# Fitting a nanobody around a target arginine

An arginine stands out from a loop of the target, 2-amino-4-hydroxy-6-hydroxymethyldihydropteridine diphosphokinase from an unclassified Halomonas. Beside it lie a strand edge, part of a helix and several hydrophobic side chains. The binder that faces this site is a nanobody (VHH) of 117 residues. All structures and binding effects here are computed rather than measured, and may be mistaken.

Target sequence: MSLVCLSLGSNVDPATHLGACFEALTRTFDAVRISRVFESEPVGCQAAVNFFNAVVAFESDWSPQALNAWTKAQEAALNPRAPRSRHAPRALDIDLLSVGDTCADFEGFTLPRQDITHYAFVLKPLAELLPNERHPRCKTPYATLFARADFSDQPLWPVAFSFRGVAISP

Starting binder sequence: QVQLVESGGGLVQSGDSLRLSCTASGRLSDIAYAGWYRQAPGKRRELVADITDEGDTTYADSVKGRFTISRDNTKDTVYLQMNSLKPEDTAVYYCNAMFLRGRGFYWGKGTQVTVSS

Structure prediction before any mutation:
């Protein structure tokens, strides 16, 4: 059993698409923990729709490859088939952030994912959910990583969000 | 860590009643959501009924009027009162609950309900 962390994002009807993802996660895995939901502005695009982002954590004995494949299957079920650019609408974006202490390159992904330290919309919800868990490579607690980071150029704020009638993000 | 324990299952006859209980053990005491799900052989797990900490409930169409979900906040226990049981209610019944402090959704191991003609 390893602690698995996922990053979730959506800028197309995010209440519906994040909700569907939370449902799939809680139906598939046990002890699924869900962060608050945050809103962020896309970089360099005034007219672009903001993203909603969350982090999810659970324990699993699935391999990193099986977990990554599962995330891609969920994305494929909901996203447009042929994304045209980096700024194309994303009904659901699921990224495998970490699987326990694994530090390795795989076909098509790397663990731990660099997003953990590069993006406020990943590290903030991750640090709130798992403040005392340590980054797999540098061994620093996530709360400490967030406290040391300079994300002044990445505006991020919590938003109200309910799942199964519960305000998981008040 | 947190464990959900279902009890109250068993073998009964059509028309009988059963009361299922789902009790949290461990250090989390503030259930924000609880749901009863069931899985018959060869079928997918389906929602039967759920309840929030504000008392809002949802029921599957197949059980409306026969089943009642309720909770006892003082004991971290959620109940499913199952009246007028039918053979098609035969399944393993699972509790799923969310706790605010842990922000986690947990499954119980399930309890078998078998309804004979």
């Amino acid at each position: 059993m390893s602690l698995v962390c996922l990053s979730l994002g959506s800028n197309v009807d995010p209440a519906t698409h994040l909700g569907a993802c939370f449902e799939a996660l809680t139906r598939t895995f046990d002890a699924v923990r869900i962060s608050r939901v945050f809103e962020s502005e896309p970089v360099g695009c005034q007219a672009a729709v903001n993203f909603f982002n969350a982090v999810v954590a659970f324990e699993s004995d699935w391999s990193p490859q099986a977990l990554n494949a599962w995330t891609k299957a969920q994305e494929a079920a909901l996203n447009p088939r042929a994304p045209r650019s980096r700024h194309a609408p994303r009904a659901l974006d699921i990224d495998l952030l970490s699987v326990g202490d694994t530090c390795a390159d795989f076909e098509g992904f790397t663990l731990p994912r660099q997003d953990i330290t590069h993006y406020a919309f990943v590290l903030k919800p991750l640090a709130e959910l798992l403040p005392n868990e340590r980054h797999p490579r540098c061994k620093t607690p996530y709360a400490t990583l967030f406290a040391r980071a300079d994300f002044s150029d990445q505006p991020l704020w919590p938003v109200a969000f309910s799942f199964r009638g519960v305000a998981i993000s008040p | 860590q947190v464990q959900l324990v279902e009890s109250g299952g068993g073998l009964v006859q059509s028309g009988d009643s059963l009361r299922l209980s789902c009790t949290a053990s461990g250090r989390l005491s503030d259930i924000a959501y609880a749901g009863w799900y069931r899985q018959a052989p060869g079928k997918r797990r389906e929602l039967v009924a759920d309840i929030t900490d504000e008392g809002d409930t949802t029921y599957a169409d197949s059980v409306k009027g026969r089943f009642t979900i309720s909770r006892d906040n003082t004991k971290d226990t959620v109940y499913l009162q199952m009246n007028s049981l039918k053979p098609e209610d035969t399944a393993v019944y699972y509790c799923n609950a969310m706790f605010l402090r842990g922000r986690g959704f947990y499954w119980g191991k399930g309890t078998q309900v078998t309804v004979s003609s």

Numbering runs sequentially along each chain, without an antibody scheme. The arginine is target Arg164, hydrogen-bonded to binder Tyr37 and Asn96, while the binder's CDR3 loop pairs its backbone with the target strand from Ala31 to Ile34. Each step alters the parent sequence, meaning the best design so far, and is judged against it.

## 1. Tyrosine 33 to valine

The form of the binder with tyrosine 33 changed to valine is predicted to grip the target far less tightly. In the parent sequence, this CDR1 tyrosine rests against target Arg164 and Val166. With valine, no reliable bound arrangement emerges, perhaps because a short, branched side chain cannot cover the surface that the ring does. Tyr33 stays.

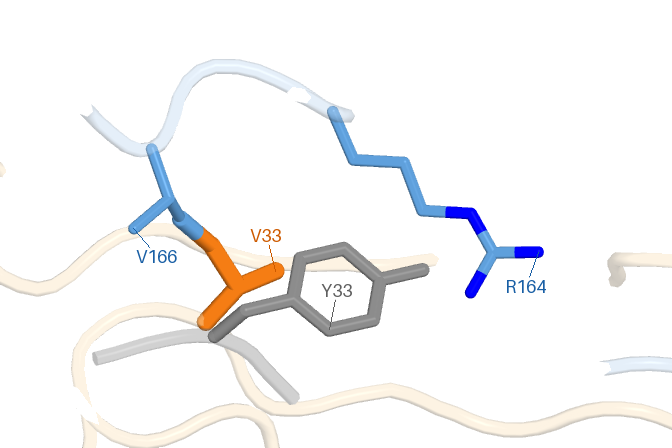
Tyrosine 33 to valine, with the old side chain in gray, the new one in orange, and target Arg164 and Val166 in blue. Each close-up shows one of several predicted models, with close polar atoms joined by dashes; only those that persist from model to model count as bonds in the text.

## 2. Leucine 100 to phenylalanine, arginine 103 to tyrosine

When leucine 100 to phenylalanine and arginine 103 to tyrosine are introduced together into CDR3, predicted binding declines sharply. Binder Leu100 only grazes target Val166. Binder Arg103, however, pairs its backbone with target Ile34, hydrogen-bonds to the backbones of target Ile34, Ser35 and Ile168, and lies against target Ser35 and Leu129.

The variant cannot be placed with confidence and is dropped. Losing arginine's fan of hydrogen-bond donors is a plausible cause, although the two substitutions cannot be judged separately.

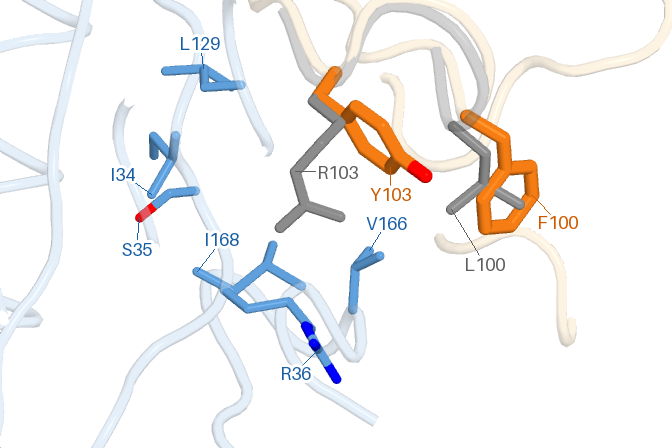
Leucine 100 to phenylalanine and arginine 103 to tyrosine, with target Ile34, Ser35, Arg36, Leu129, Val166 and Ile168.

## 3. Asparagine 96 to valine

With asparagine 96 changed to valine, interaction with the target is expected to be strongly disfavoured. Binder Asn96, at the base of CDR3, hydrogen-bonds to target Arg164. Valine is similar in size but has no side-chain oxygen to accept that bond, which may explain why the variant finds no convincing fit. Asn96 is retained.

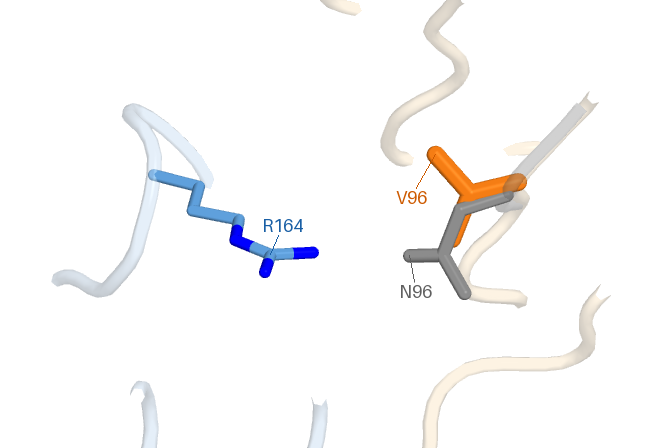
Asparagine 96 to valine beside target Arg164, with the variant laid onto the parent's pose.

## 4. Tyrosine 33 to threonine, arginine 103 to histidine

The binder carrying tyrosine 33 to threonine and arginine 103 to histidine is predicted to hold the target much more loosely. Threonine removes the ring that meets target Arg164 and Val166, while histidine, shorter and usually neutral, probably cannot reproduce arginine's bonds to the target backbone. No dependable complex is available to show which loss matters more, and neither substitution is kept.

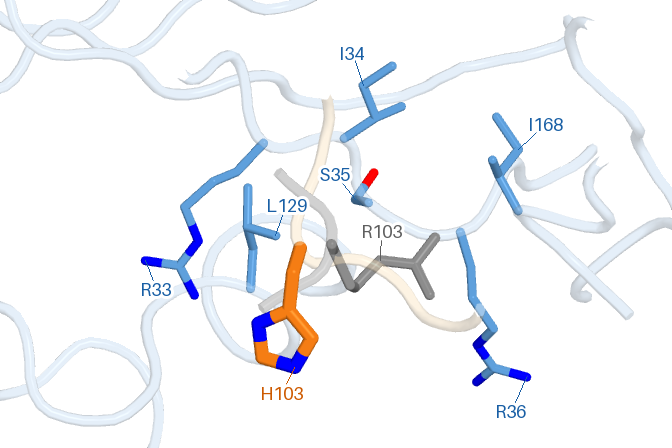
Arginine 103 to histidine, with target Arg33, Ile34, Ser35, Arg36, Leu129 and Ile168.

## 5. Alanine 34 to valine

When alanine 34 to valine enters the parent sequence, predicted binding improves. Neither side chain at this CDR1 position makes a lasting contact with the target, so the contacts do not explain the gain. Valine suits β-strands and might steady the neighbouring binder Tyr33, but that is conjecture. Val34 is carried forward.

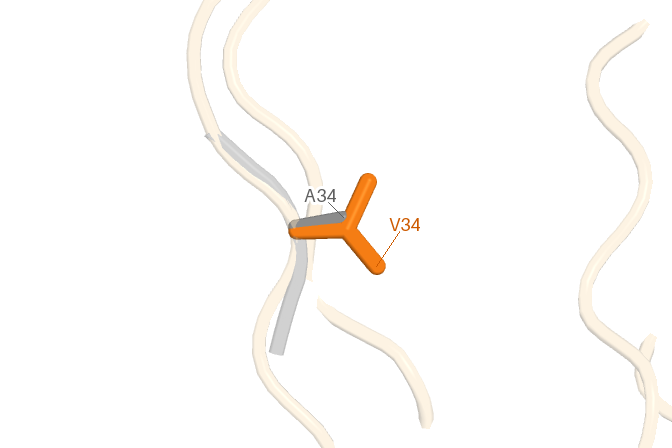
Alanine 34 to valine, with no target residue near enough to be drawn.

## 6. Tyrosine 106 to lysine

Under the tyrosine 106 to lysine substitution, the modelled interaction is heavily disfavoured. Binder Tyr106, in CDR3, leans on target Ala31, whereas the lysine variant has no trustworthy placement. A flat ring probably covers this small nonpolar patch better than a flexible, charged chain does. The parent sequence keeps Tyr106.

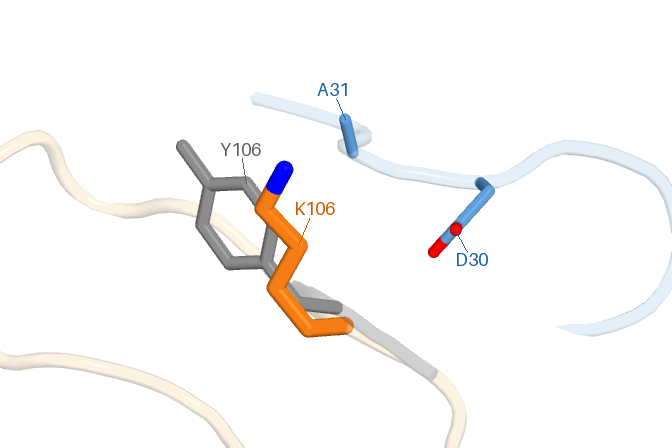
Tyrosine 106 to lysine, near target Asp30 and Ala31.

## 7. Glycine 104 to tyrosine

The glycine 104 to tyrosine form is computed to grip far less tightly. Binder Gly104, in CDR3, just brushes target Val32 and Arg33, while tyrosine both presses against Arg33 and hydrogen-bonds to it. Binder Met98 also gains packing with target Ile168, and binder Arg103 with target Ile34.

Elsewhere, binder Tyr37 loses its packing with target Arg27, binder Thr52 parts from target Gly165, and binder Arg103 loses its bond to the backbone of target Ser35. The bulky ring seems to buy local contacts by shifting the wider interface, and it is not kept.

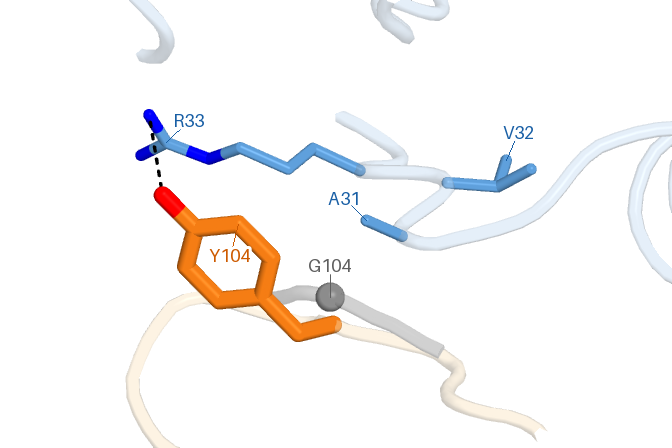
Glycine 104 to tyrosine, alongside target Ala31, Val32 and Arg33.

## 8. Phenylalanine 105 to tryptophan

When phenylalanine 105 to tryptophan is introduced, predicted binding falls steeply. Binder Phe105, in CDR3, nestles among target Thr26, Ile34 and Phe163, and its backbone pairs with target Ala31 and Val32. Tryptophan preserves the pairing and still meets Thr26 and Phe163, but trades Ile34 for target Val32 and Arg164. Binder Tyr37 also slips off target Arg27. The double ring may be too large to seat in the same way, and the parent sequence stands.

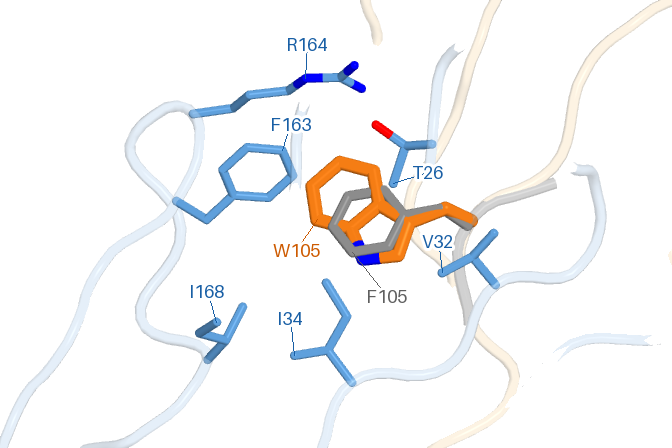
Phenylalanine 105 to tryptophan, among target Thr26, Val32, Ile34, Phe163, Arg164 and Ile168.

## 9. Phenylalanine 105 to tyrosine, tyrosine 106 to isoleucine

With phenylalanine 105 to tyrosine and tyrosine 106 to isoleucine combined, interaction is expected to be strongly disfavoured. The first adds a hydroxyl to the ring near target Thr26, Ile34 and Phe163, and the second replaces the ring over target Ala31 with a branched chain. The resulting complex is too uncertain to read, and this step alone cannot assign blame. The pair is set aside.

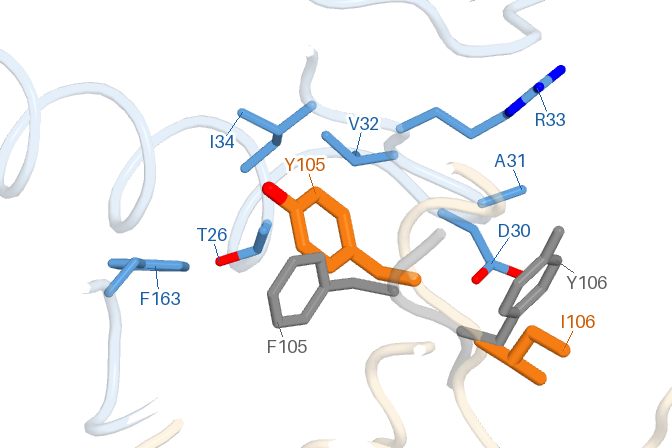
Phenylalanine 105 to tyrosine and tyrosine 106 to isoleucine, laid onto the parent's pose, with target Thr26, Asp30 to Ile34, and Phe163.

## 10. Threonine 52 to serine

The threonine 52 to serine form is predicted to hold the target far less firmly. Binder Thr52, in CDR2, sits against target Gly165, but serine only skims Gly165 and Arg164. Farther away, the backbone hydrogen bond between binder Arg45 and target Arg27 disappears, as does the packing of binder Arg103 on target Leu129. Serine lacks just one methyl group, which suggests that this small piece of packing helps position the whole binder. Thr52 remains.

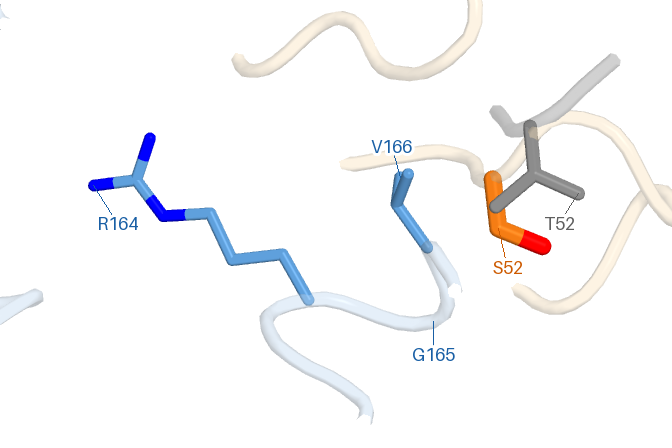
Threonine 52 to serine, facing target Arg164, Gly165 and Val166.

## 11. Tyrosine 33 to tryptophan

When tyrosine 33 to tryptophan is made in the parent sequence, modelled binding declines. Tryptophan lies against target Arg164 and Val166 just as tyrosine does, so the contacts leave the decline unexplained. The preserved packing may be why the penalty is milder than with valine, but tyrosine is still preferred and stays.

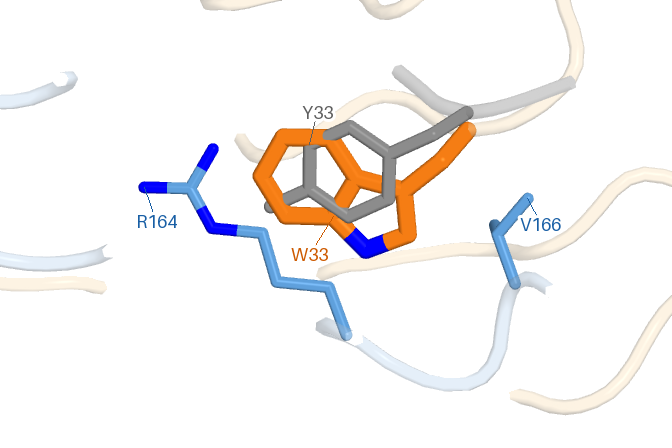
Tyrosine 33 to tryptophan, beside target Arg164 and Val166.

## 12. Phenylalanine 105 to tyrosine

With phenylalanine 105 to tyrosine on its own, interaction is predicted to be favoured. Binder Tyr105 keeps the packing with target Thr26, Ile34 and Phe163 and the backbone pairing with target Ala31 and Val32. A single ring appears to fit, though no new contact accounts for the hydroxyl's benefit.

Tyr105 joins Val34 in the parent sequence. The loss in step 9 now points to isoleucine at binder position 106, either alone or in that combination.

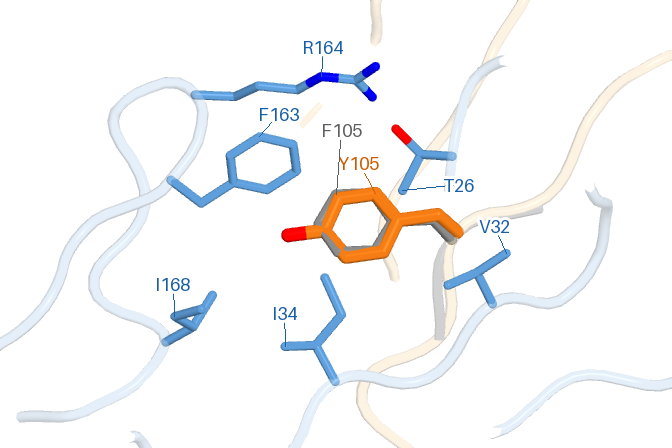
Phenylalanine 105 to tyrosine, among target Thr26, Val32, Ile34, Phe163, Arg164 and Ile168.

## 13. Tyrosine 33 to phenylalanine

The tyrosine 33 to phenylalanine form is expected to grip much less tightly. In the current parent sequence, binder Tyr33 rests on target Arg164, and removing its hydroxyl leaves no well-defined complex. That hydroxyl shows no hydrogen bond to the target, so its role is unclear. An aromatic ring alone seems insufficient, and Tyr33 is kept.

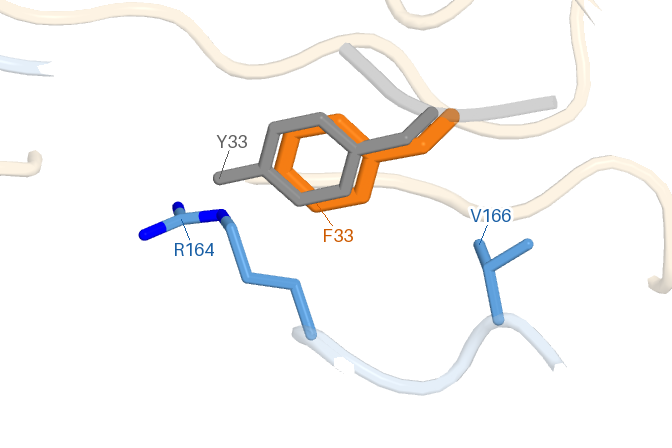
Tyrosine 33 to phenylalanine, beside target Arg164 and Val166.

## 14. Asparagine 96 to valine, glycine 102 to alanine

When asparagine 96 to valine and glycine 102 to alanine are introduced together, computed binding drops sharply. Binder Gly102, in CDR3, now has only a glancing contact with target Arg33, while binder Asn96 still hydrogen-bonds to target Arg164. The variant has no credible bound position and is discarded. Valine alone does similar harm in step 3, so this result says little about alanine.

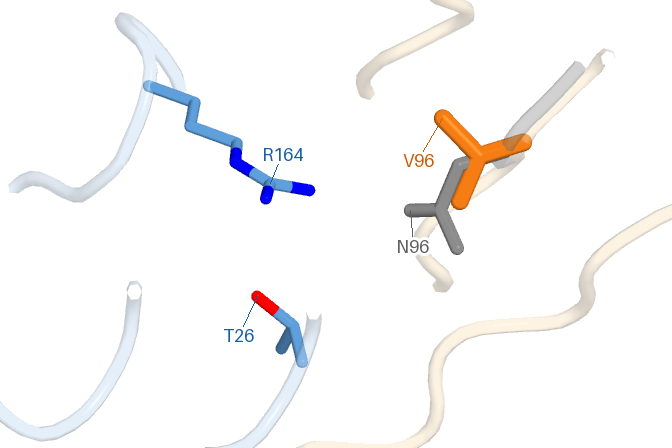
Asparagine 96 to valine, laid onto the parent's pose, with target Thr26 and Arg164.

## 15. Glycine 102 to tryptophan, glycine 104 to alanine

Under glycine 102 to tryptophan with glycine 104 to alanine, the predicted interaction is favoured. Both binder glycines scarcely reach target Arg33, and Gly104 also brushes target Val32. Binder Trp102 now makes a backbone hydrogen bond with target Arg33, as Gly102 does in the starting design, and binder Ala104 settles against the same residue.

Replacing glycines may stiffen CDR3, and a methyl group may fit at position 104 where tyrosine is too bulky. Neither substitution can take the credit alone, and both are kept.

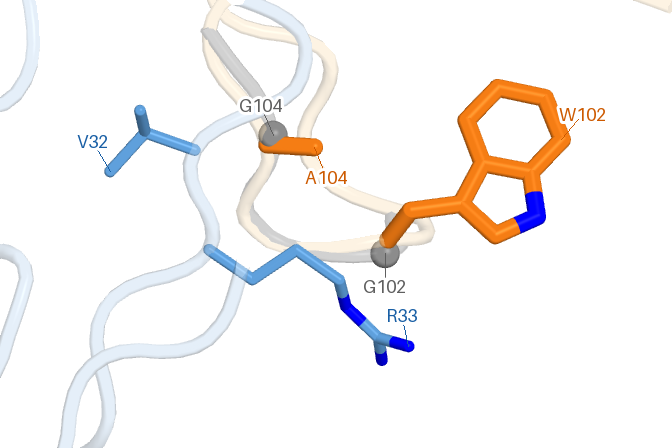
Glycine 102 to tryptophan and glycine 104 to alanine, with target Val32 and Arg33.

## The resulting design

The best design carries Val34, Trp102, Ala104 and Tyr105. It is predicted to bind far better than the starting binder, and its interface is modelled with confidence.

Final binder sequence: QVQLVESGGGLVQSGDSLRLSCTASGRLSDIAYVGWYRQAPGKRRELVADITDEGDTTYADSVKGRFTISRDNTKDTVYLQMNSLKPEDTAVYYCNAMFLRWRAYYWGKGTQVTVSS

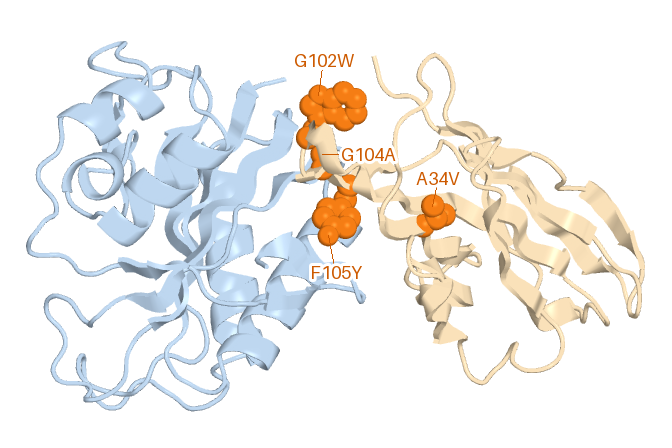
The whole final complex, with the target in pale blue, the binder in pale orange, and side chains that differ from the start as orange spheres.

## What this target wants from a binder

The predictions favour a CDR3 that pairs with the target strand from Ala31 to Ile34. Along it, the binder does best with arginine at 103 to bond to the target backbone, tyrosine at 105 against target Thr26, Ile34 and Phe163, and tyrosine at 106 over target Ala31. Binder Trp102 and Ala104 are favoured as a pair, and binder Val34 helps without steady target contact.

Around target Arg164 and Gly165, the predictions favour the binder's Asn96 amide, Tyr33 with both ring and hydroxyl, and Thr52 with its methyl group. The binder's Ala32 and framework residues Tyr37, Arg45 and Trp107 also meet the target, although no step tests them.

In the binder, the predictions argue against replacing Tyr33 even with another aromatic, removing the hydrogen-bond acceptor at 96, trimming Thr52, or placing a large ring at 104, tryptophan at 105 or lysine at 106. Replacing Arg103 also looks risky, though that evidence comes only from paired substitutions.